Mutating a nanobody against a response regulatory domain-containing protein

The target is a response regulatory domain-containing protein from unclassified Candidatus Omnitrophota.

Target sequence: MAKILLVDDDVEFGIAFSKILKSEGHKPAVALNTAEGLKTLGKEKFDIIFADLSMPGENGLVLLEKSKKGFPDIPVVMITAFGDWDVYAKAIEKGAVKFVNKPVKKEEIVQIIKDVLAP

Starting nanobody, numbered sequentially along the chain: QVQLQESGGGLVQAGGSLRLSCAASGHTSSIFLVGWFRQAPGKEREFVGAIEWSRGKTSYADSVKDRFTISRDNAKNTVYLEMNNLKPEDTAVYYCAALASTDGSGNFHSYSPYWGQGTQVTVSS

The predicted pose of the binder on its target:
């Protein structure tokens, strides 16, 4: 059982993601933007963060940077629809542990969580 | 898994040239991108440039554009950084990093960064 934060502005993706995590015995929380995500991180403890890179406004890179500064032990997985190297390079620089492209399959989410939380 | 080993660093005079190598081993078929980064003393690590593994498309930071060239030797699974007209501000530890699929199958839905240990480049004035 892991406590998992998703930060993604896509409400339908958040619902689907949460349903998958619950079916696998995990505890999801969803934030629709970076500000909400950071506020949630301040109120609850999490084992892993999934963050969408392409959110408008304060994007997932801002979340990654601030979460690493305030909560350096929580691994951050980036979710993206884009393959441009500039985006990956910045996330790598700021300490993202893994990247996954949308659409994301249930089996892929399960495997990512296992891999990231493995001792 | 992917392992990376940089080589080719050293001391060079300003205006000179140097070629770095990044040799990849392990599950090299899973590599999507290889990038070069550098970190000068007291500064944060910064992006230098990158090459897409299959397409060969390159991208460069503005500070090194027109002076640095990235290429790949498919037969050797090696990426090169050719640095020309070197300046003292290019002095740094240079790292290569590969973004590679975590399942090893070549299905590139999820990726992890793999880092080399770095090679020192020193440009004297």
């Amino acid at each position: 059982m892991a406590k998992i934060l998703l930060v993604d502005d896509d409400v339908e993706f958040g619902i689907a993601f949460s349903k998958i995590l619950k079916s696998e015995g995990h505890k999801p929380a969803v934030a629709l933007n970076t500000a909400e995500g950071l506020k949630t991180l301040g109120k609850e403890k999490f084992d892993i963060i999934f963050a969408d890179l392409s959110m408008p406004g304060e994007n997932g890179l801002v979340l990654l940077e601030k979460s690493k500064k305030g909560f350096p032990d929580i691994p951050v997985v980036m979710i993206t629809a884009f393959g441009d190297w500039d985006v990956y390079a910045k996330a790598i620089e700021k300490g993202a542990v893994k990247f996954v492209n949308k659409p994301v399959k249930k089996e892929e989410i399960v495997q990512i969580i296992k891999d990231v939380l493995a001792p | 898994q992917v392992q990376l080993q940089e080589s080719g660093g050293g001391l060079v005079q300003a205006g000179g040239s140097l070629r770095l190598s990044c040799a990849a081993s392990g599950h090299t078929s899973s590599i999507f991108l290889v990038g070069w980064f550098r970190q000068a003393p007291g500064k944060e690590r910064e992006f230098v440039g990158a090459i897409e593994w299959s397409r060969g498309k390159t991208s460069y930071a503005d500070s090194v554009k027109d002076r640095f060239t990235i290429s790949r030797d498919n037969a050797k699974n090696t990426v090169y950084l050719e640095m020309n007209n070197l300046k003292p501000e290019d002095t740094a530890v240079y790292y290569c990093a590969a973004l590679a699929s975590t399942d090893g199958s070549g299905n590139f839905h999820s990726y992890s960064p793999y880092w080399g240990q770095g090679t020192q480049v020193t440009v004297s004035s």

Every structure and binding outcome here comes from computational prediction, and none has been measured.

1. F108M/Y111F/P113Y is a poorer predicted binder than the starting nanobody. All three mutations are in CDR3. In the parent sequence, F108 makes a backbone hydrogen bond to target N101, Y111 pairs its backbone with target F99 and leans against that residue, and P113 touches target I92. The variant has no reliable pose, so its contacts can't be read. Tyrosine may be too bulky for the proline's place, but the mutations can't be judged separately.

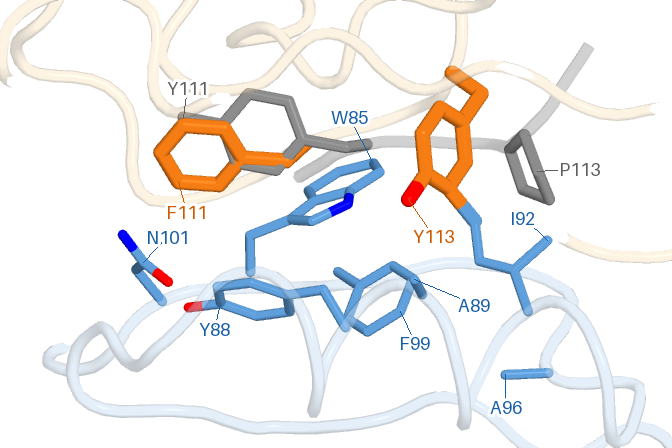
Y111F and P113Y near target Y88, I92, F99 and N101, with old side chains in gray, new ones in orange and target residues in blue. Only one of the repeated predictions is pictured each time, with dashes for its possible hydrogen bonds; the text follows the consensus of the predictions, so the two can differ.

2. With L99S/T102W/S110R, predicted affinity falls. The parent's L99 sits against a hydrophobic patch formed by target Y88, I92 and F99, while its S110 touches target V100 and its T102 only grazes target K98. The variant can't be placed with confidence. Serine plausibly leaves the patch underfilled, and arginine brings a long, charged side chain to a nonpolar neighbor. The starting nanobody remains the parent.

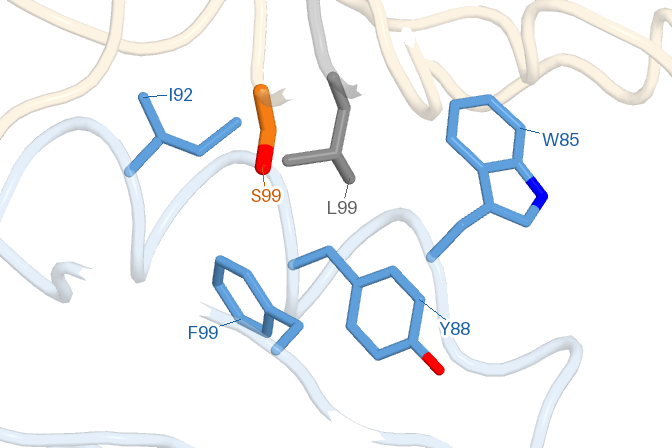
L99S with target W85, Y88, I92 and F99.

3. K57D/S105Y/S110T comes out ahead in the prediction and becomes the parent sequence. T110 keeps the serine's contact with target V100 and also reaches target I112, as you might expect from threonine's extra methyl group. In CDR2, D57 touches target W85, where the lysine had no lasting contact. Position 105 stays clear of the target, and binder F108 loses its backbone hydrogen bond to target N101. Added packing is a reasonable explanation, though no single mutation can take the credit.

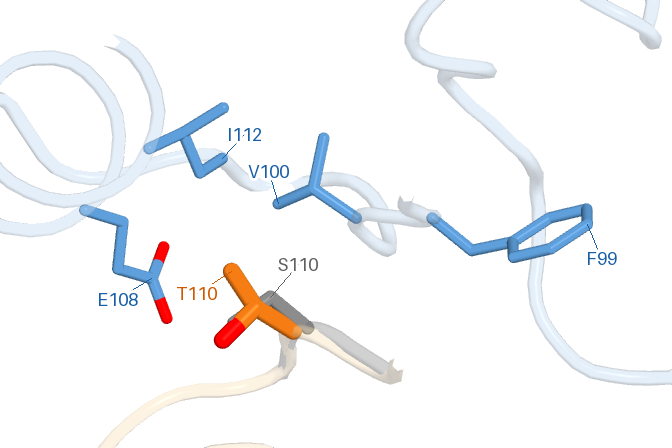
S110T with target F99, V100, E108 and I112.

4. Y111F/P113V is predicted to bind more tightly, and both mutations carry forward. F111 keeps the tyrosine's backbone pairing and side-chain contact with target F99. V113 extends the proline's contact with target I92 to V97 and F99, and adds a backbone hydrogen bond with V97. Proline has no amide hydrogen to donate, so replacing it probably lets CDR3 pair further along the target's strand. Binder F108 also regains its bond to target N101, while binder L33 loses target Y88 and binder E52 and D57 lose target W85. Y111F appeared in variant 1 too, so it evidently doesn't decide the outcome alone.

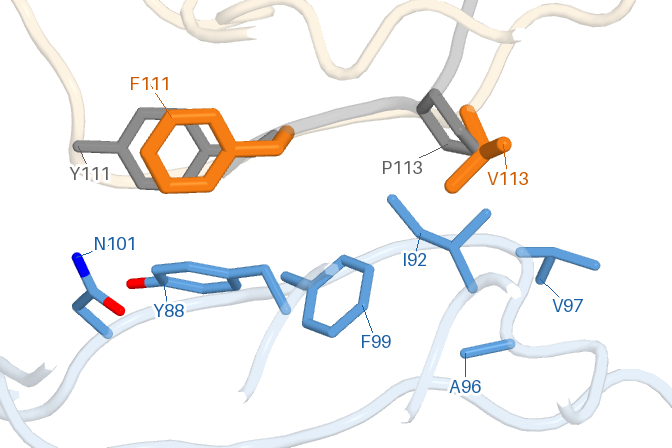
Y111F and P113V with target Y88, I92, V97, F99 and N101.

5. Predicted affinity rises with F32R/A100V/G104S, which becomes the new parent. In CDR1, F32 lay against target W85 and Y88, and R32 keeps only W85. Arginine can lie favorably along a tryptophan ring. Binder positions 100 and 104 make no regular target contact before or after. Around them, binder E52 and L99 pick up target W85 as binder A50 and S59 let it go, and binder D103 is no longer close to the like-charged target E108. Relief of that repulsion could contribute, but the contacts don't single out a cause.

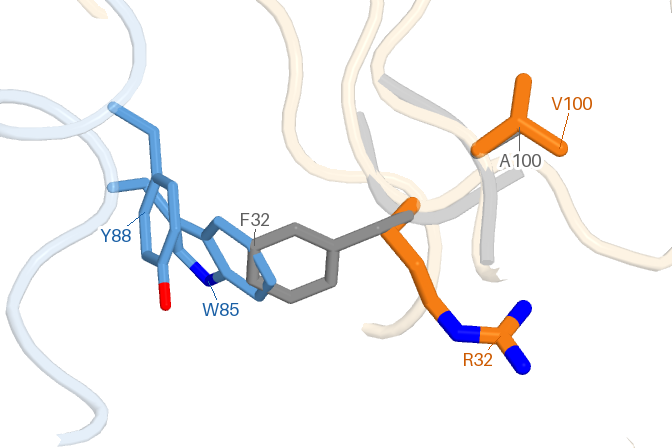
F32R and A100V with target W85 and Y88.

6. L99I/T102F/F111D is a much poorer predicted binder, with no dependable pose. The parent's L99 contacts target W85, Y88, I92 and F99, and its F111 lies against Y88 and F99 while pairing with the F99 backbone. T102 only brushes target K98. Putting aspartate against those aromatic rings is the likeliest problem, since burying a charge is costly. Isoleucine's different branching could add to it.

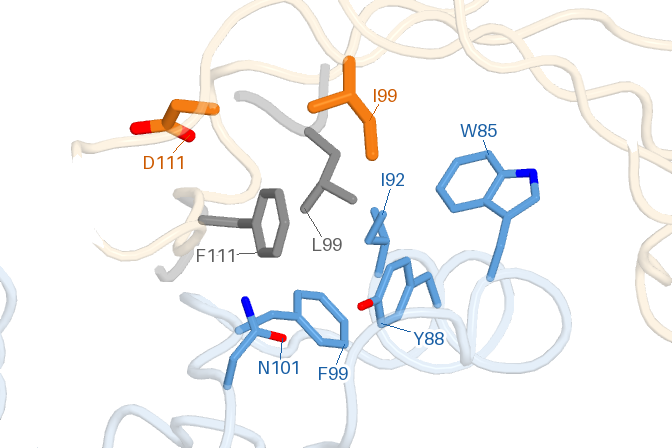
L99I and F111D with target W85, Y88, I92, F99 and N101.

7. N107D/H109E/S112D comes out behind in the prediction, despite some attractive contacts. D112 turns the serine's hydrogen bond with target K98 into a salt bridge, and D107 gains a backbone hydrogen bond to target N101. E109 keeps the histidine's backbone pairing with N101 but trades its packing there for another hydrogen bond. Binder F108 gains target V100 and I112, while binder T110 loses target E108 and binder D103 ends up near target D115, another acid. Added negative charge near the target's acidic residues may outweigh the new bonds.

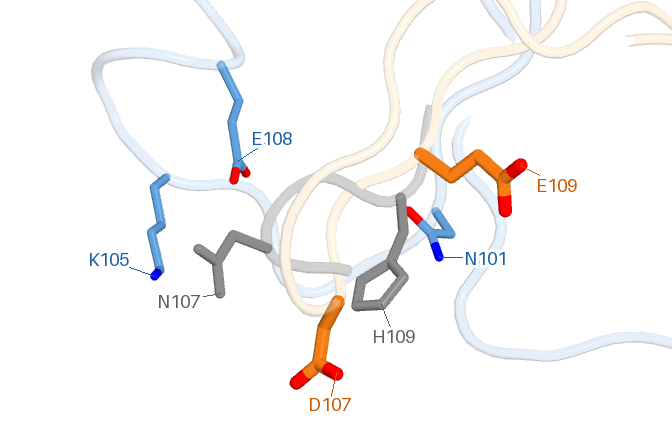
H109E and N107D with target N101, K105 and E108.

8. D103S/H109E is predicted to bind far more weakly. Binder position 103 has no persistent target contact as either residue. As in variant 7, E109 hydrogen-bonds to target N101 without the histidine's packing, binder F108 moves onto target V100 and I112, and binder T110 loses target E108. This suggests a shift in how the loop sits, though these modest changes don't explain so large a drop.

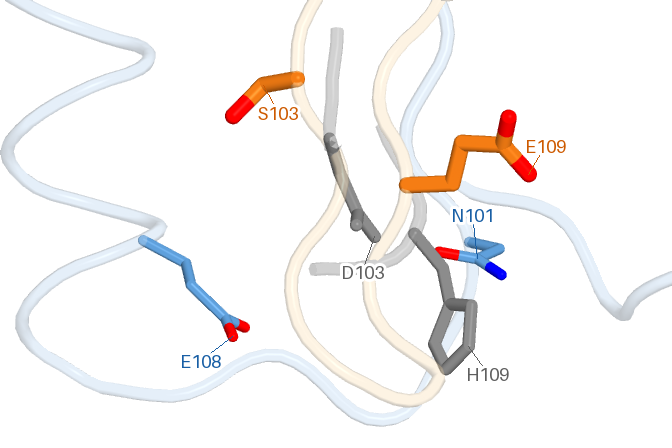
H109E and D103S with target N101 and E108.

9. E52R/F108S/S112D is expected to hurt binding. In CDR2, E52 rested against target W85, which R52 hardly reaches. Neither F108 nor S108 holds a steady target contact, but neighboring H109 stops packing against target N101. D112 again forms the salt bridge with target K98. My reading is that an exposed ion pair, competing with water, gains too little over serine's hydrogen bond to pay for the lost packing.

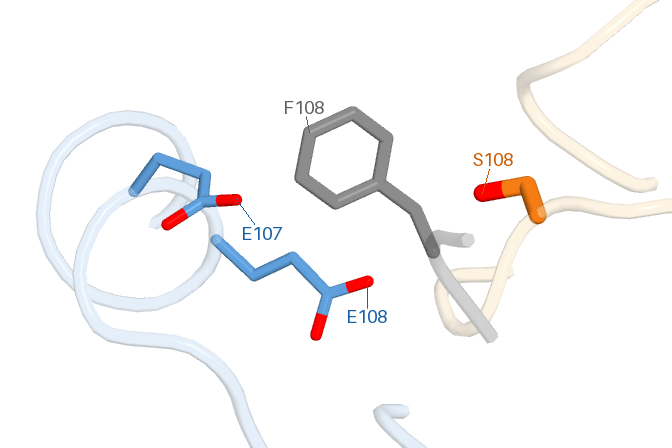
F108S with target E107 and E108.

10. Predicted affinity falls sharply with L33T/E52D/V113N, and no convincing pose emerges. The parent's L33 and E52 both touch target W85, and their replacements are shorter. Its V113 sits among target I92, V97 and F99. Asparagine could in principle keep the backbone bond to V97, but its polar amide is a poor match for those side chains. Weakening both areas together probably accounts for the result.

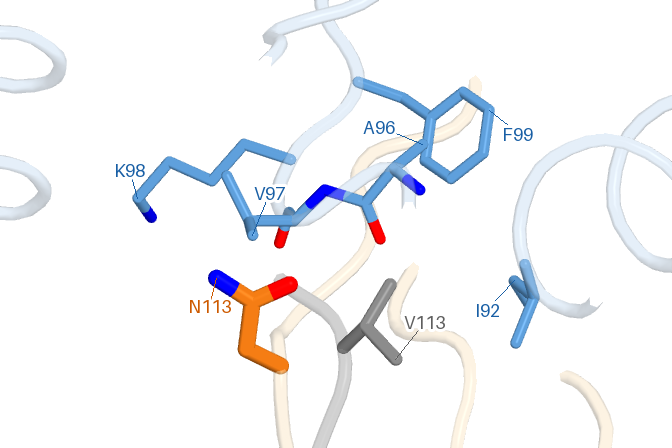
V113N, with the variant laid onto the parent's pose, beside target I92, V97, K98 and F99.

11. F108S/H109E comes out about level in the prediction, so the parent stays. Where the phenylalanine had no stable contact, S108 hydrogen-bonds to target E108 and the backbone of target P103. E109 keeps the backbone pairing with target N101 and loses the histidine's packing. The serine's bonds may offset that loss. Unlike in variants 7 and 8, binder T110 also holds on to target E108. The effect of H109E thus seems to depend on its neighbors.

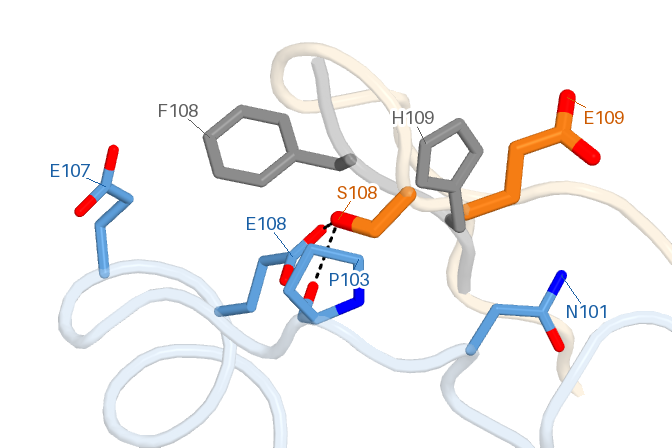
H109E and F108S with target N101, P103, E107 and E108.

12. L33V/L99N/V113R comes out far behind in the prediction and has no trustworthy pose. V33 shortens a side chain that touched target W85. N99 and R113 replace the hydrophobic residues that shared target I92 and F99 with a polar residue and a charged one. Losing that nonpolar fit is the natural explanation, although the damage can't be divided among the mutations.

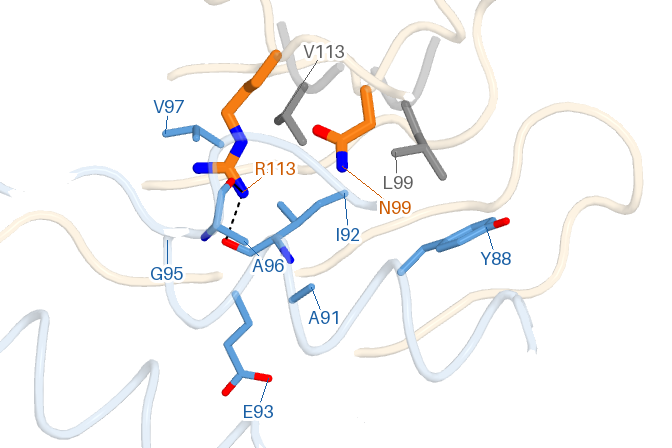
V113R and L99N with target Y88, I92, E93 and V97.

13. L33R/F108L/T110S is expected to hurt binding badly. R33 still touches target W85, and L108 gains a backbone hydrogen bond to target N101. S110 keeps target V100 but loses the threonine's contact with target E108. The wider interface also rearranges: binder R32 and E52 lose target W85, binder A50 and F47 take it up, F47 also presses on target E93, and binder L99 loses target I92. A second arginine beside R32 may be displacing the residues that cover this helix.

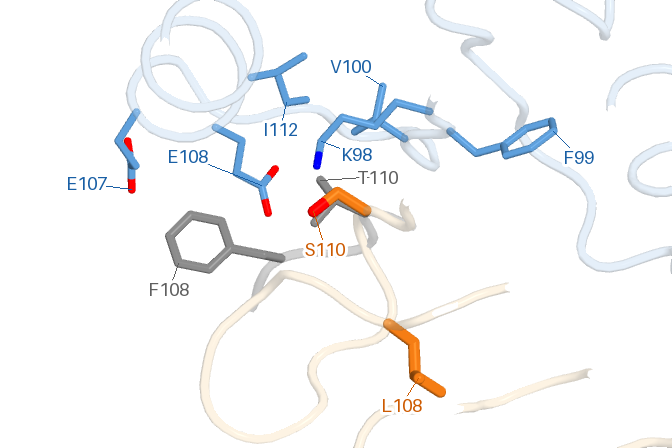
T110S and F108L with target K98, F99, V100, E108 and I112.

14. F111P/S112D/V113I is a far poorer predicted binder, without a confident placement on the target. In the parent, this stretch runs along the target's strand, with F111 paired to target F99, S112 bonded to target K98 and V113 paired to target V97. Proline removes both the aromatic ring and the backbone amide hydrogen at 111, making it the main suspect. S112D was compatible with a pose in variants 7 and 9, and V113I is a conservative change.

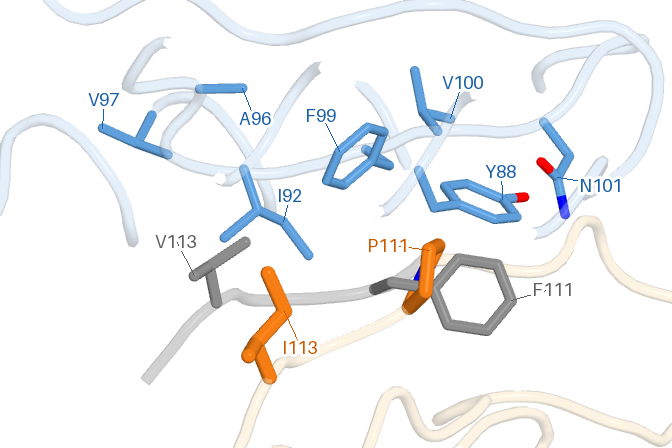
F111P and V113I with target Y88, I92, V97 and F99.

15. With G56D/H109E, predicted affinity drops steeply. Position 56 in CDR2 stays off the target as either residue. E109 retains the backbone pairing with target N101 but not the histidine's packing. Binder T110 swaps target E108 for K98, binder F108 touches target V100, and binder D103 approaches the like-charged target D115. The loop appears to shift again, but the contacts don't account for the size of the loss.

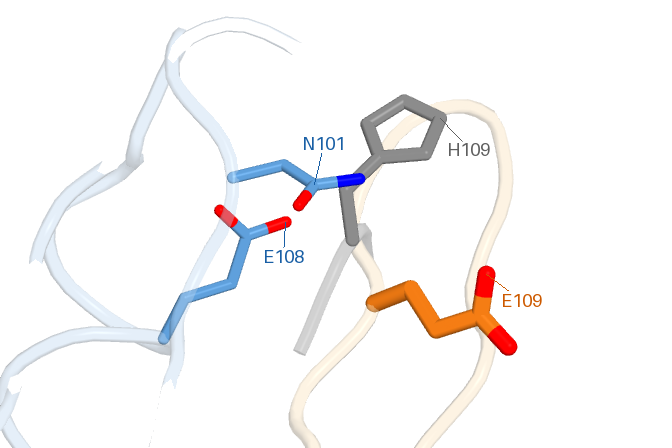
H109E with target N101 and E108.

The best design overall is variant 5, which carries F32R/K57D/A100V/G104S/S105Y/S110T/Y111F/P113V. It is a far better predicted binder than the starting nanobody, and its modelled interface is moderately confident.

Final sequence: QVQLQESGGGLVQAGGSLRLSCAASGHTSSIRLVGWFRQAPGKEREFVGAIEWSRGDTSYADSVKDRFTISRDNAKNTVYLEMNNLKPEDTAVYYCAALVSTDSYGNFHTFSVYWGQGTQVTVSS

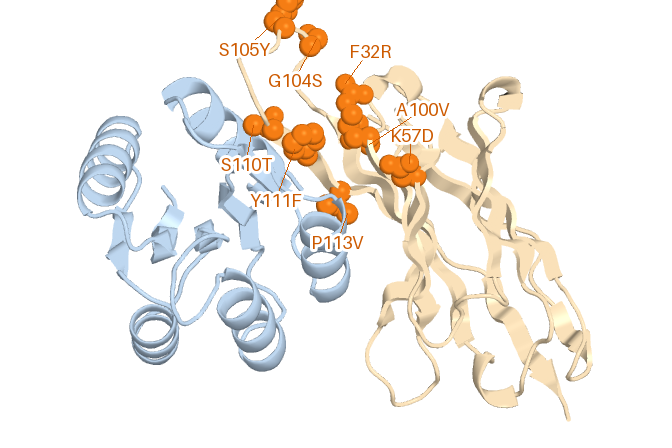
The final complex, with the target in pale blue, the binder in pale orange and the side chains that differ from the start as orange spheres.

Because every variant combines mutations, preferences at single positions are inferences. The predictions favor a CDR3 that pairs like a strand with the target, through binder H109, F111 and V113 opposite target N101, F99 and V97. They also favor nonpolar cover for target Y88, I92 and F99: leucine at binder 99, an aromatic ring at 111 and a compact valine at 113. Between these, threonine at 110 suits target V100, and serine at 112 is enough for target K98.

Target W85 is covered by binder R32, L33, E52 and L99, and every variant that changed L33, E52 or L99 came out behind in the prediction. The framework contributes too, though it was never mutated: binder F37, F47 and W115 rest on the target helix around A89, I92 and E93, binder R45 bonds to the E93 backbone, and binder E44 pairs with target K69 while lying close to the like-charged E65.

The predictions argue against polar or charged residues in the hydrophobic patch, proline in the paired stretch, and extra acids along CDR3. Glutamate at 109 at best broke even, and no variant with aspartate at 112 improved predicted binding, even when it formed a salt bridge.